# Designing a minibinder against a VapC45 PIN-like domain

A tyrosine surrounded by arginines on a helix marked the binding site on the target, a VapC45 PIN-like domain-containing protein. All structures and binding effects described here were computed, and would need experiments to confirm them.

Target sequence: MPRTSSRTSSDRPLEFFFDRSLGKISAHRLRDAGHTVHLIADFYSDDAQQIGDSEWIAEGCRRGWALLTKDRRIRYRTDELAALTDGHLFCLADGNATLDIIAQRFLEAMPAIHRAAHRTNVGFWHVHPGGRINKMWP

Starting minibinder, 80 residues: MKKVKLLTPEPIFSPNGDGAAWILEADGEEYLVLIEKSLDLEGYREVSLGDEDNDDLLVFYIDENAPLEEALERSIKFLQ

Modelled complex:
């Protein structure tokens, strides 16, 4: 019986890759709630200013990390959406969410995010108020 | 008045067909016109005009039955 995780395989905690646009305050709030969050600004040089969405999406998928963003435009850029292979991207449905709201939206949705990531192979999801998510692709 | 180029003559539809986008250029900068179902106003589409750094330079609403080109025309006017 492996003790490094005392949970069933369906209980494995996700790790998250945090888009630069979401801000460090939101990342800190997720970390304070107990979640493992990787920031693209810390992962790449120059606060990730030279990194396109295709690159960080592909890296997060390779690492098995669930991707978090507020950039709804990704779904309209074929090369960026195509980088999402065998992974999950959760995007705020409201592109104008303030910094105070960003963490709340993701925290409310964590049960749904974990279910989606464990039950599907790939997805682009919108995150709505009140913990609801909708699959937008495929 | 600035010259605005329409880089995508036809709209780019989301994969599921629930949204649409156009790409514009003005003064060497690219802008995206994003049209999606409004979360706040039932019966409307939310239109947002953004550039690489800011996705809400202009935000407005059109009736869900309005031609998508209304969003495009208003966005072009804003950039001009």
């Amino acid at each position: 019986m492996p003790r490094t995780s005392s949970r069933t395989s369906s209980d494995r905690p996700l790790e998250f890759f945090f888009d630069r646009s979401l801000g460090k305050i939101s990342a800190h709030r997720l970390r304070d709630a107990g979640h493992t969050v990787h920031l693209i600004a810390d992962f790449y040089s120059d606060d990730a200013q030279q990194i396109g969405d295709s690159e960080w999406i592909a890296e997060g998928c390779r690492r098995g990390w669930a991707l978090l963003t507020k950039d709804r435009r990704i779904r309209y850029r074929t090369d960026e959406l195509a980088a999402l292979t065998d992974g999950h991207l959760f995007c705020l449905a409201d592109g104008n969410a303030t910094l105070d709201i960003i963490a709340q939206r993701f925290l409310e949705a964590m049960p749904a995010i974990h279910r989606a990531a464990h039950r599907t192979n790939v997805g682009f999801w919108h995150v709505h108020p009140g913990g609801r998510i909708n699959k937008m692709w495929p | 008045m600035k010259k605005v180029k329409l880089l995508t003559p036809e709209p780019i539809f989301s994969p599921n067909g629930d949204g649409a986008a156009w790409i514009l250029e003005a003064d060497g900068e690219e802008y995206l016109v994003l049209i999606e179902k409004s979360l706040d106003l039932e019966g409307y589409r939310e239109v947002s005009l953004g550039d690489e750094d800011n996705d809400d330079l202009l935000v407005f609403y059109i009736d869900e039955n309005a031609p998508l080109e209304e969003a495009l025309e208003r966005s072009i006017k804003f950039l001009q």

In the starting design, the first lead, binder Ile12, Ser14, Ala21, Leu34 and Glu36 gathered around target Tyr76. Binder Asp18 and Glu36 formed salt bridges with target Arg75, as did Glu36 and Glu46 with target Arg72.

(1) Ser14Asp/Leu39Ile weakened predicted binding. In the binder's loops, Ser14 had hydrogen-bonded to target Arg75 and rested on Tyr76, while Leu39 had lain against target Ala93 and His128. An aspartate might seem suited to a nearby arginine, but the mutant could not be placed reliably, leaving the loss unexplained.

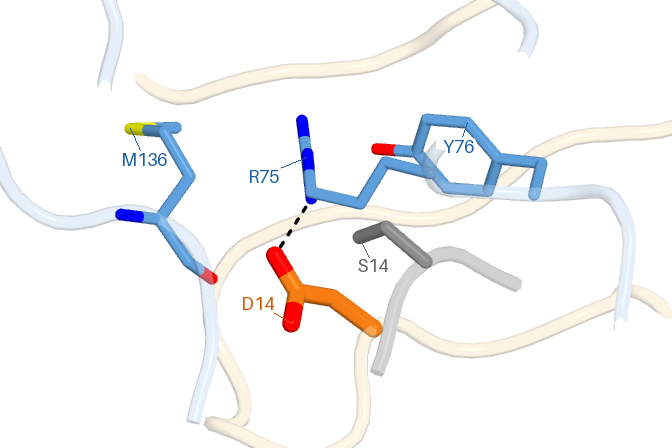
Ser14Asp near target Arg75, Tyr76 and Met136, with the old side chain gray, the new one orange and target residues blue. Here and below, any dashes link polar atoms that lie close in one sampled model; only those that persist from model to model count as bonds in the text.

(2) For Gly19Ser/Glu52Arg, the computed verdict was a large loss. These binder loop residues had only grazed target Tyr76 and Arg73, respectively, and no dependable complex emerged. Losing glycine's backbone freedom or adding positive charge near an arginine could have been responsible.

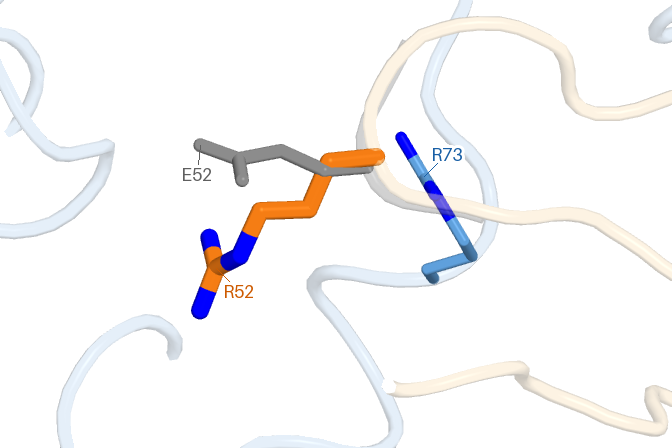
Glu52Arg beside target Arg73, with the mutant overlaid on the earlier design's pose.

(3) Binding was modelled for Leu34Phe/Leu39Ile, and the pair hurt it. Leu34, on the binder's second strand, had fitted against target Arg72 and Tyr76. A rigid ring may have crowded that space, though the mutant's placement was uncertain and position 39 changed too.

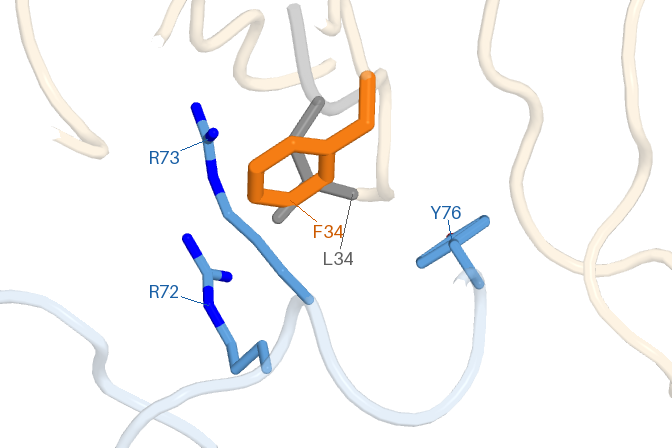
Leu34Phe with target Arg72, Arg73 and Tyr76.

(4) The Ala20Phe/Asp51Glu mutant was expected to bind about as well as the current lead, and was set aside. On the binder's first strand, phenylalanine merely brushed target Tyr76, as alanine had. On the third, position 51 lost its backbone hydrogen bond to target Arg73, and binder Asp53 came near the like-charged target Asp71, with no evident net cost.

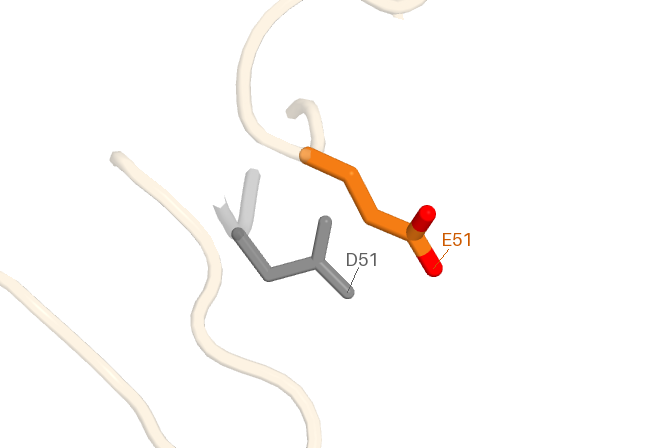
Asp51Glu, with no target residue close enough to draw.

(5) Leu32Trp/Leu39Ile rendered the binder far more potent in predicted binding, and became the current lead. On the second strand, Leu32 had touched only target Arg73, whereas tryptophan reached Arg73, Tyr76 and Arg77. Binder Ile39 kept target His128 but lost Ala93. A broad indole suits arginine and aromatic neighbours, making tryptophan the plausible contributor, although neither mutation was tried alone.

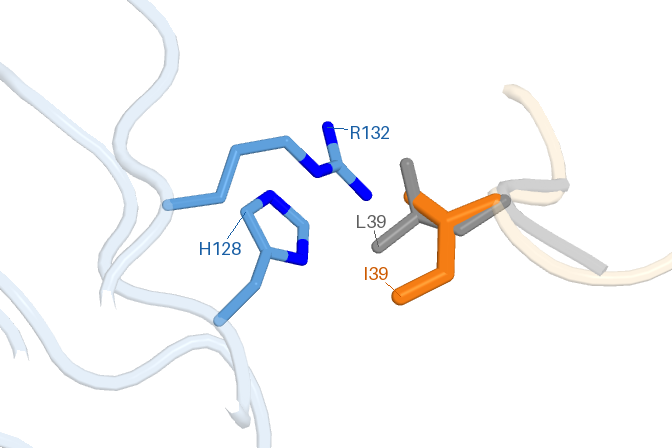
Leu39Ile near target His128 and Arg132, with the earlier binder overlaid on the new pose.

(6) Ile39Arg/Asp55Ala left predicted binding essentially unchanged and was not kept. Binder Arg39 stayed against target His128 and added a hydrogen bond to it, while the backbone of loop residue Ala55 bonded to target Asn96. Binder Asp56 approached target Asp94, however, and repulsion may have offset those additions.

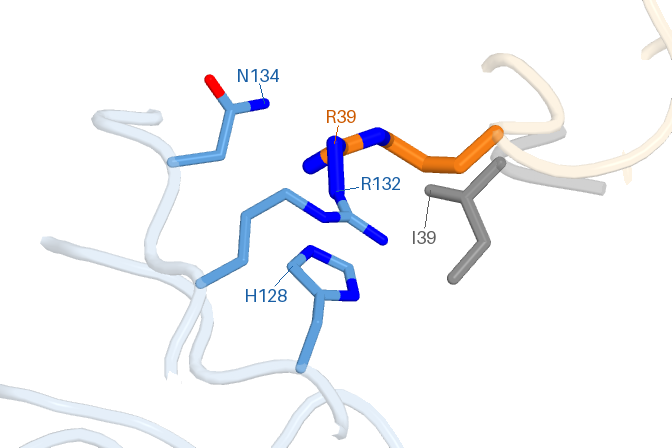
Ile39Arg among target His128, Arg132 and Asn134.

(7) The computed verdict on Glu36Tyr/Glu52Gln was neutral, so the lead stood. Second-strand position 36 traded its salt bridge to target Arg75 and hydrogen bond to Tyr76 for packing against His126. Binder position 52 still only skimmed target Arg73. New backbone hydrogen bonds, from binder Asn54 and Asp56 to target Arg72 and Gly95 respectively, perhaps compensated.

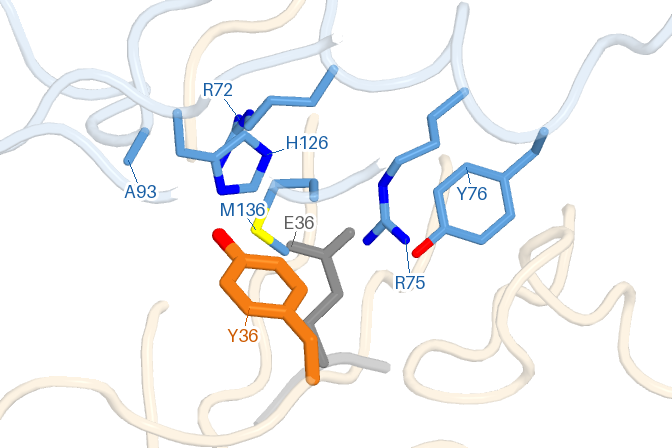
Glu36Tyr with target Arg72, Arg75, Tyr76 and His126.

(8) When Pro15Tyr/Asn16Trp was evaluated, predicted binding suffered badly. In the binder's loop, Pro15 had nestled against target Arg75, Leu81 and Trp137, and Asn16 had hydrogen-bonded to the target backbone at Met136 and Pro138. Both aromatics found packing, including against target Leu81, but this apparently could not replace proline's rigidity, asparagine's hydrogen bonds, or both.

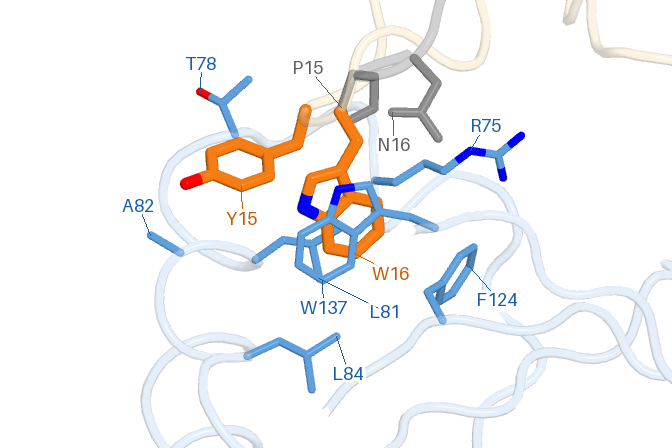
Pro15Tyr/Asn16Trp with target Arg75, Thr78, Leu81, Phe124 and Trp137.

(9) The Asn16Tyr/Glu36Phe mutant was predicted to bind far less avidly than the current lead. It removed the binder's amide that held the target backbone and the carboxylate that paired with target Arg75. No trustworthy arrangement was found, though a second setback involving an aromatic at position 16 suggested that asparagine mattered.

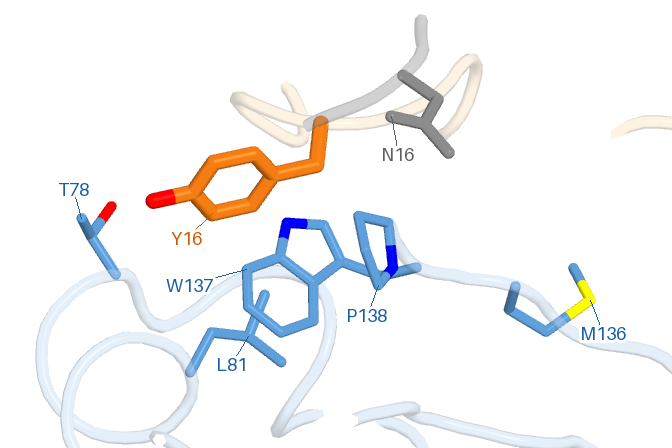
Asn16Tyr near target Met136, Trp137 and Pro138.

(10) Glu36Arg/Glu46Pro made the binder much less potent in modelled binding. It sat differently on the target: binder Arg36 scarcely reached target Pro138, and position 46 lost its light touch on target Arg72. Charge reversal near target Arg75 or a proline disrupting the binder's third strand could each explain this.

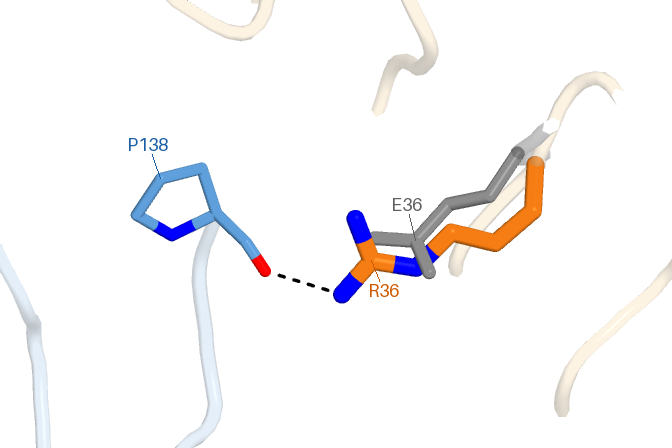
Glu36Arg and target Pro138, with the earlier binder overlaid on the new pose.

(11) Glu36Met/Asp53Ala weakened computed binding. Methionine lay against target His126 and Met136 instead of bonding to Arg75 and Tyr76, while binder loop position 53 had no lasting contact before or after. Binder Glu52 gained a salt bridge to target Arg73. Since a similar trade at position 36 had been tolerated in mutant 7, the contacts offered no clear explanation.

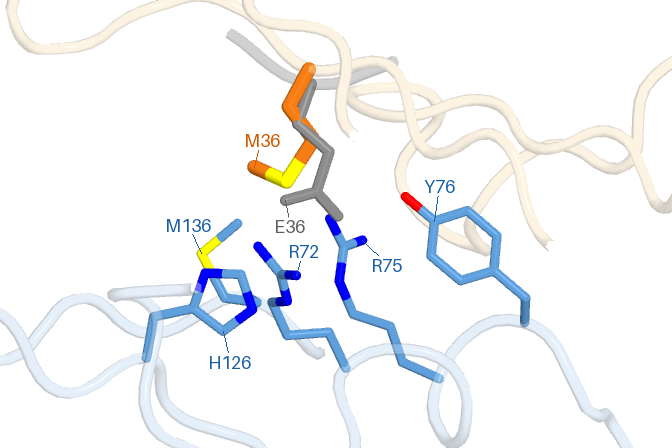
Glu36Met with target Arg75, Tyr76, His126 and Met136.

(12) For Asp55Lys, the verdict was a predicted gain, and it joined the current lead. Aspartate had pressed against target Gly95, whereas lysine only brushed Gly95 and Asn96. Neighbouring binder Asn54, however, gained packing against target Asp71 and a hydrogen bond to Arg73. The benefit may have been indirect, with a positive charge helping this acidic loop settle.

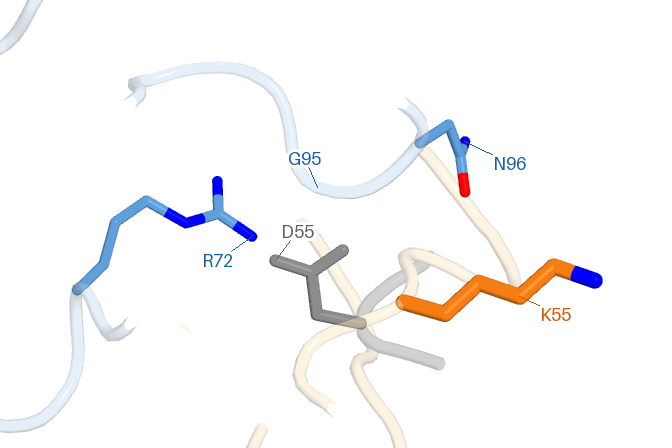
Asp55Lys near target Arg72, Gly95 and Asn96.

(13) Binding was computed for Glu36Leu/Glu52Tyr, which helped it and was carried forward. Leucine gave up glutamate's bonds to target Arg75 and Tyr76, keeping only glancing contacts. The binder's loop gained backbone hydrogen bonds from Tyr52 to target Arg73 and from Asn54 to target Arg72, plus a salt bridge from Asp53 to target Lys70, although Asp56 lost its bond to target Asn96. Closer loop engagement may explain the gain, but neither mutation could be credited alone.

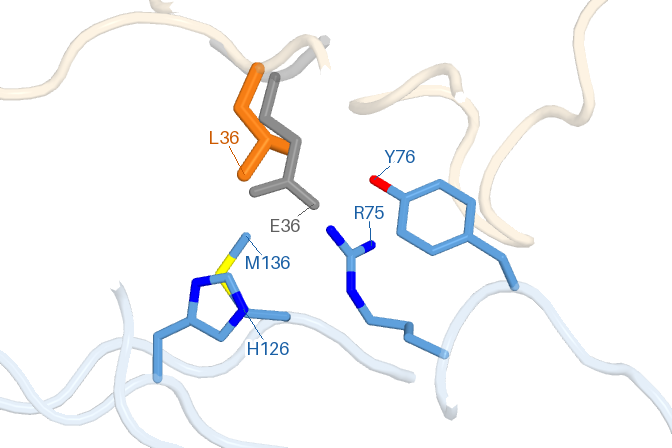
Glu36Leu amid target Arg75, Tyr76, His126 and Met136.

(14) The Ser14Glu/Leu36Asp mutant was expected to bind much less avidly than the current lead. Both new acids formed salt bridges with target Arg75. Yet binder Pro15 lost its packing against target Arg75 and Trp137, and binder Asn16 its bond to target Met136. The charge pairs seemingly came at the expense of the loop's fit.

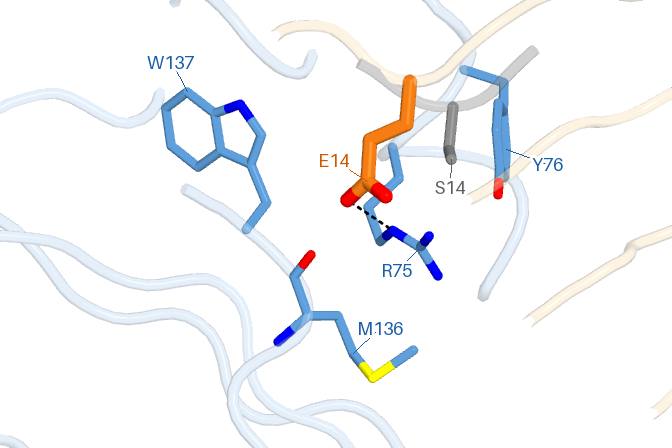
Ser14Glu with target Arg75, Tyr76, Met136 and Trp137.

(15) Glu30Phe/Asp56Arg rendered the binder far less potent in predicted binding. Second-strand Glu30 had hardly met target Arg73, but loop residue Asp56 had formed a salt bridge with target Arg72 and hydrogen bonds with Gly95. Charge reversal there seemed the likelier cause, though no reliable complex was available to check.

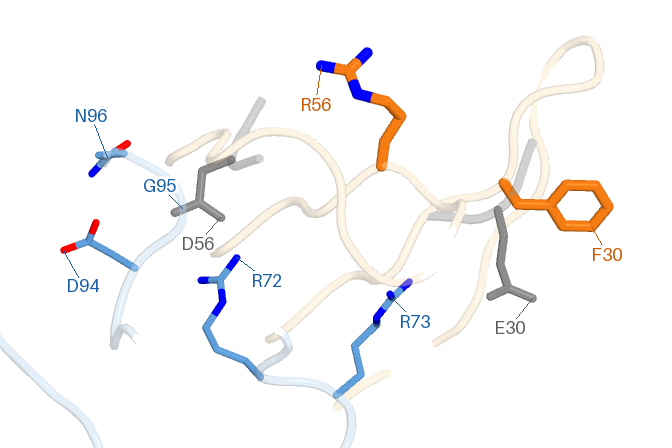
Glu30Phe/Asp56Arg overlaid on the earlier design's pose, near target Arg72, Arg73 and Gly95.

(16) Ile12Lys/Asp56Glu greatly weakened modelled binding. Binder loop position 12 still lay on target Tyr76, and Glu56 kept the bridge to target Arg72 but approached the like-charged Asp94. Binder Asp53 lost its bridge to target Lys70, and Asn54 its packing against target Lys70 and Asp71. The longer acid may have displaced its loop, or lysine may have suited the arginine-rich surroundings poorly.

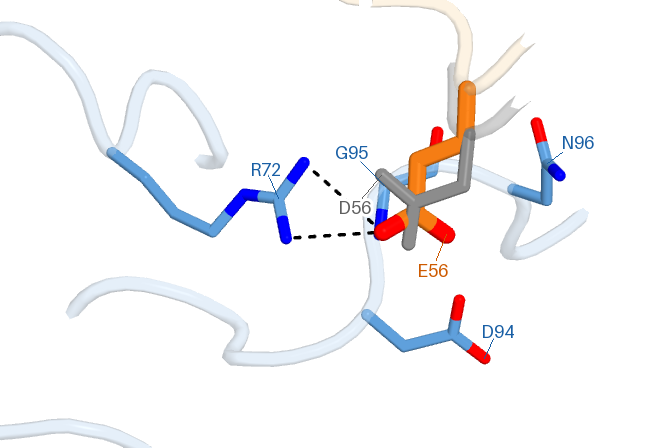
Asp56Glu with target Arg72, Asp94, Gly95 and Asn96.

(17) The computed verdict on Leu34Arg/Asn54Trp was a heavy loss. Binder Leu34 had rested against target Arg72 and Tyr76, and binder Asn54 had fitted along the target from Lys70 to Arg73. Added positive charge and excess bulk were both plausible causes, but the mutant's binding arrangement remained unresolved.

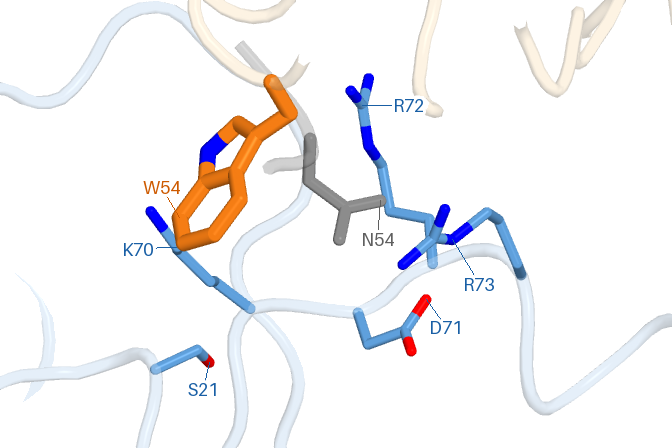
Asn54Trp overlaid on the earlier design's pose, beside target Ser21, Lys70, Asp71, Arg72 and Arg73.

The best design overall was mutant 13, carrying Leu32Trp/Glu36Leu/Leu39Ile/Glu52Tyr/Asp55Lys. It was predicted to bind far better than the start, with a confidently modelled interface.

Final sequence: MKKVKLLTPEPIFSPNGDGAAWILEADGEEYWVLILKSIDLEGYREVSLGDYDNKDLLVFYIDENAPLEEALERSIKFLQ

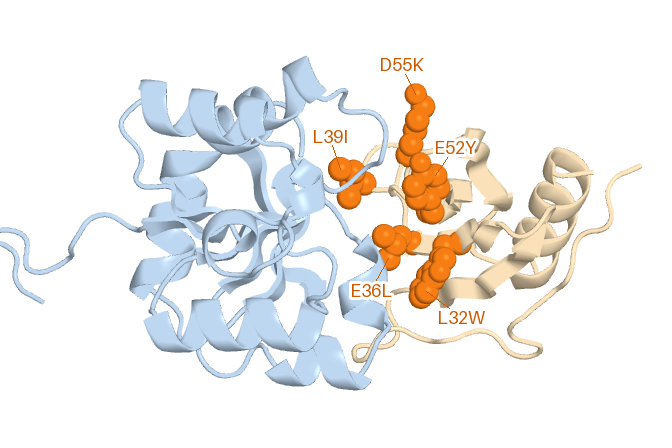
The final complex, with the target pale blue, the binder pale orange and side chains that differ from the start as orange spheres.

The predictions favored nonpolar cover for target Tyr76, supplied by binder Ile12, Ala21, Leu34 and Trp32, whose ring also met target Arg73. Two binder loops completed the grip. In one, small Ser14, rigid Pro15 and acidic Asp18 engaged target Arg75, while the Asn16 amide held the target backbone. In the other, short acids at 53 and 56 paired with target Lys70 and Arg72, flanking a compact, polar Asn54. Lysine was preferred to aspartate at binder position 55, the only mutation tried alone. Binder positions 36 and 39 allowed some variety, and 36 did not need a salt bridge.

The predictions disfavored aromatics at binder positions 15, 16, 34 and 54, acids at 14, a longer side chain at 56, and positive charge facing the target's arginines, although each of these warnings came from paired mutations. Extra packing or salt bridges did not pay when the loops lost their existing fit.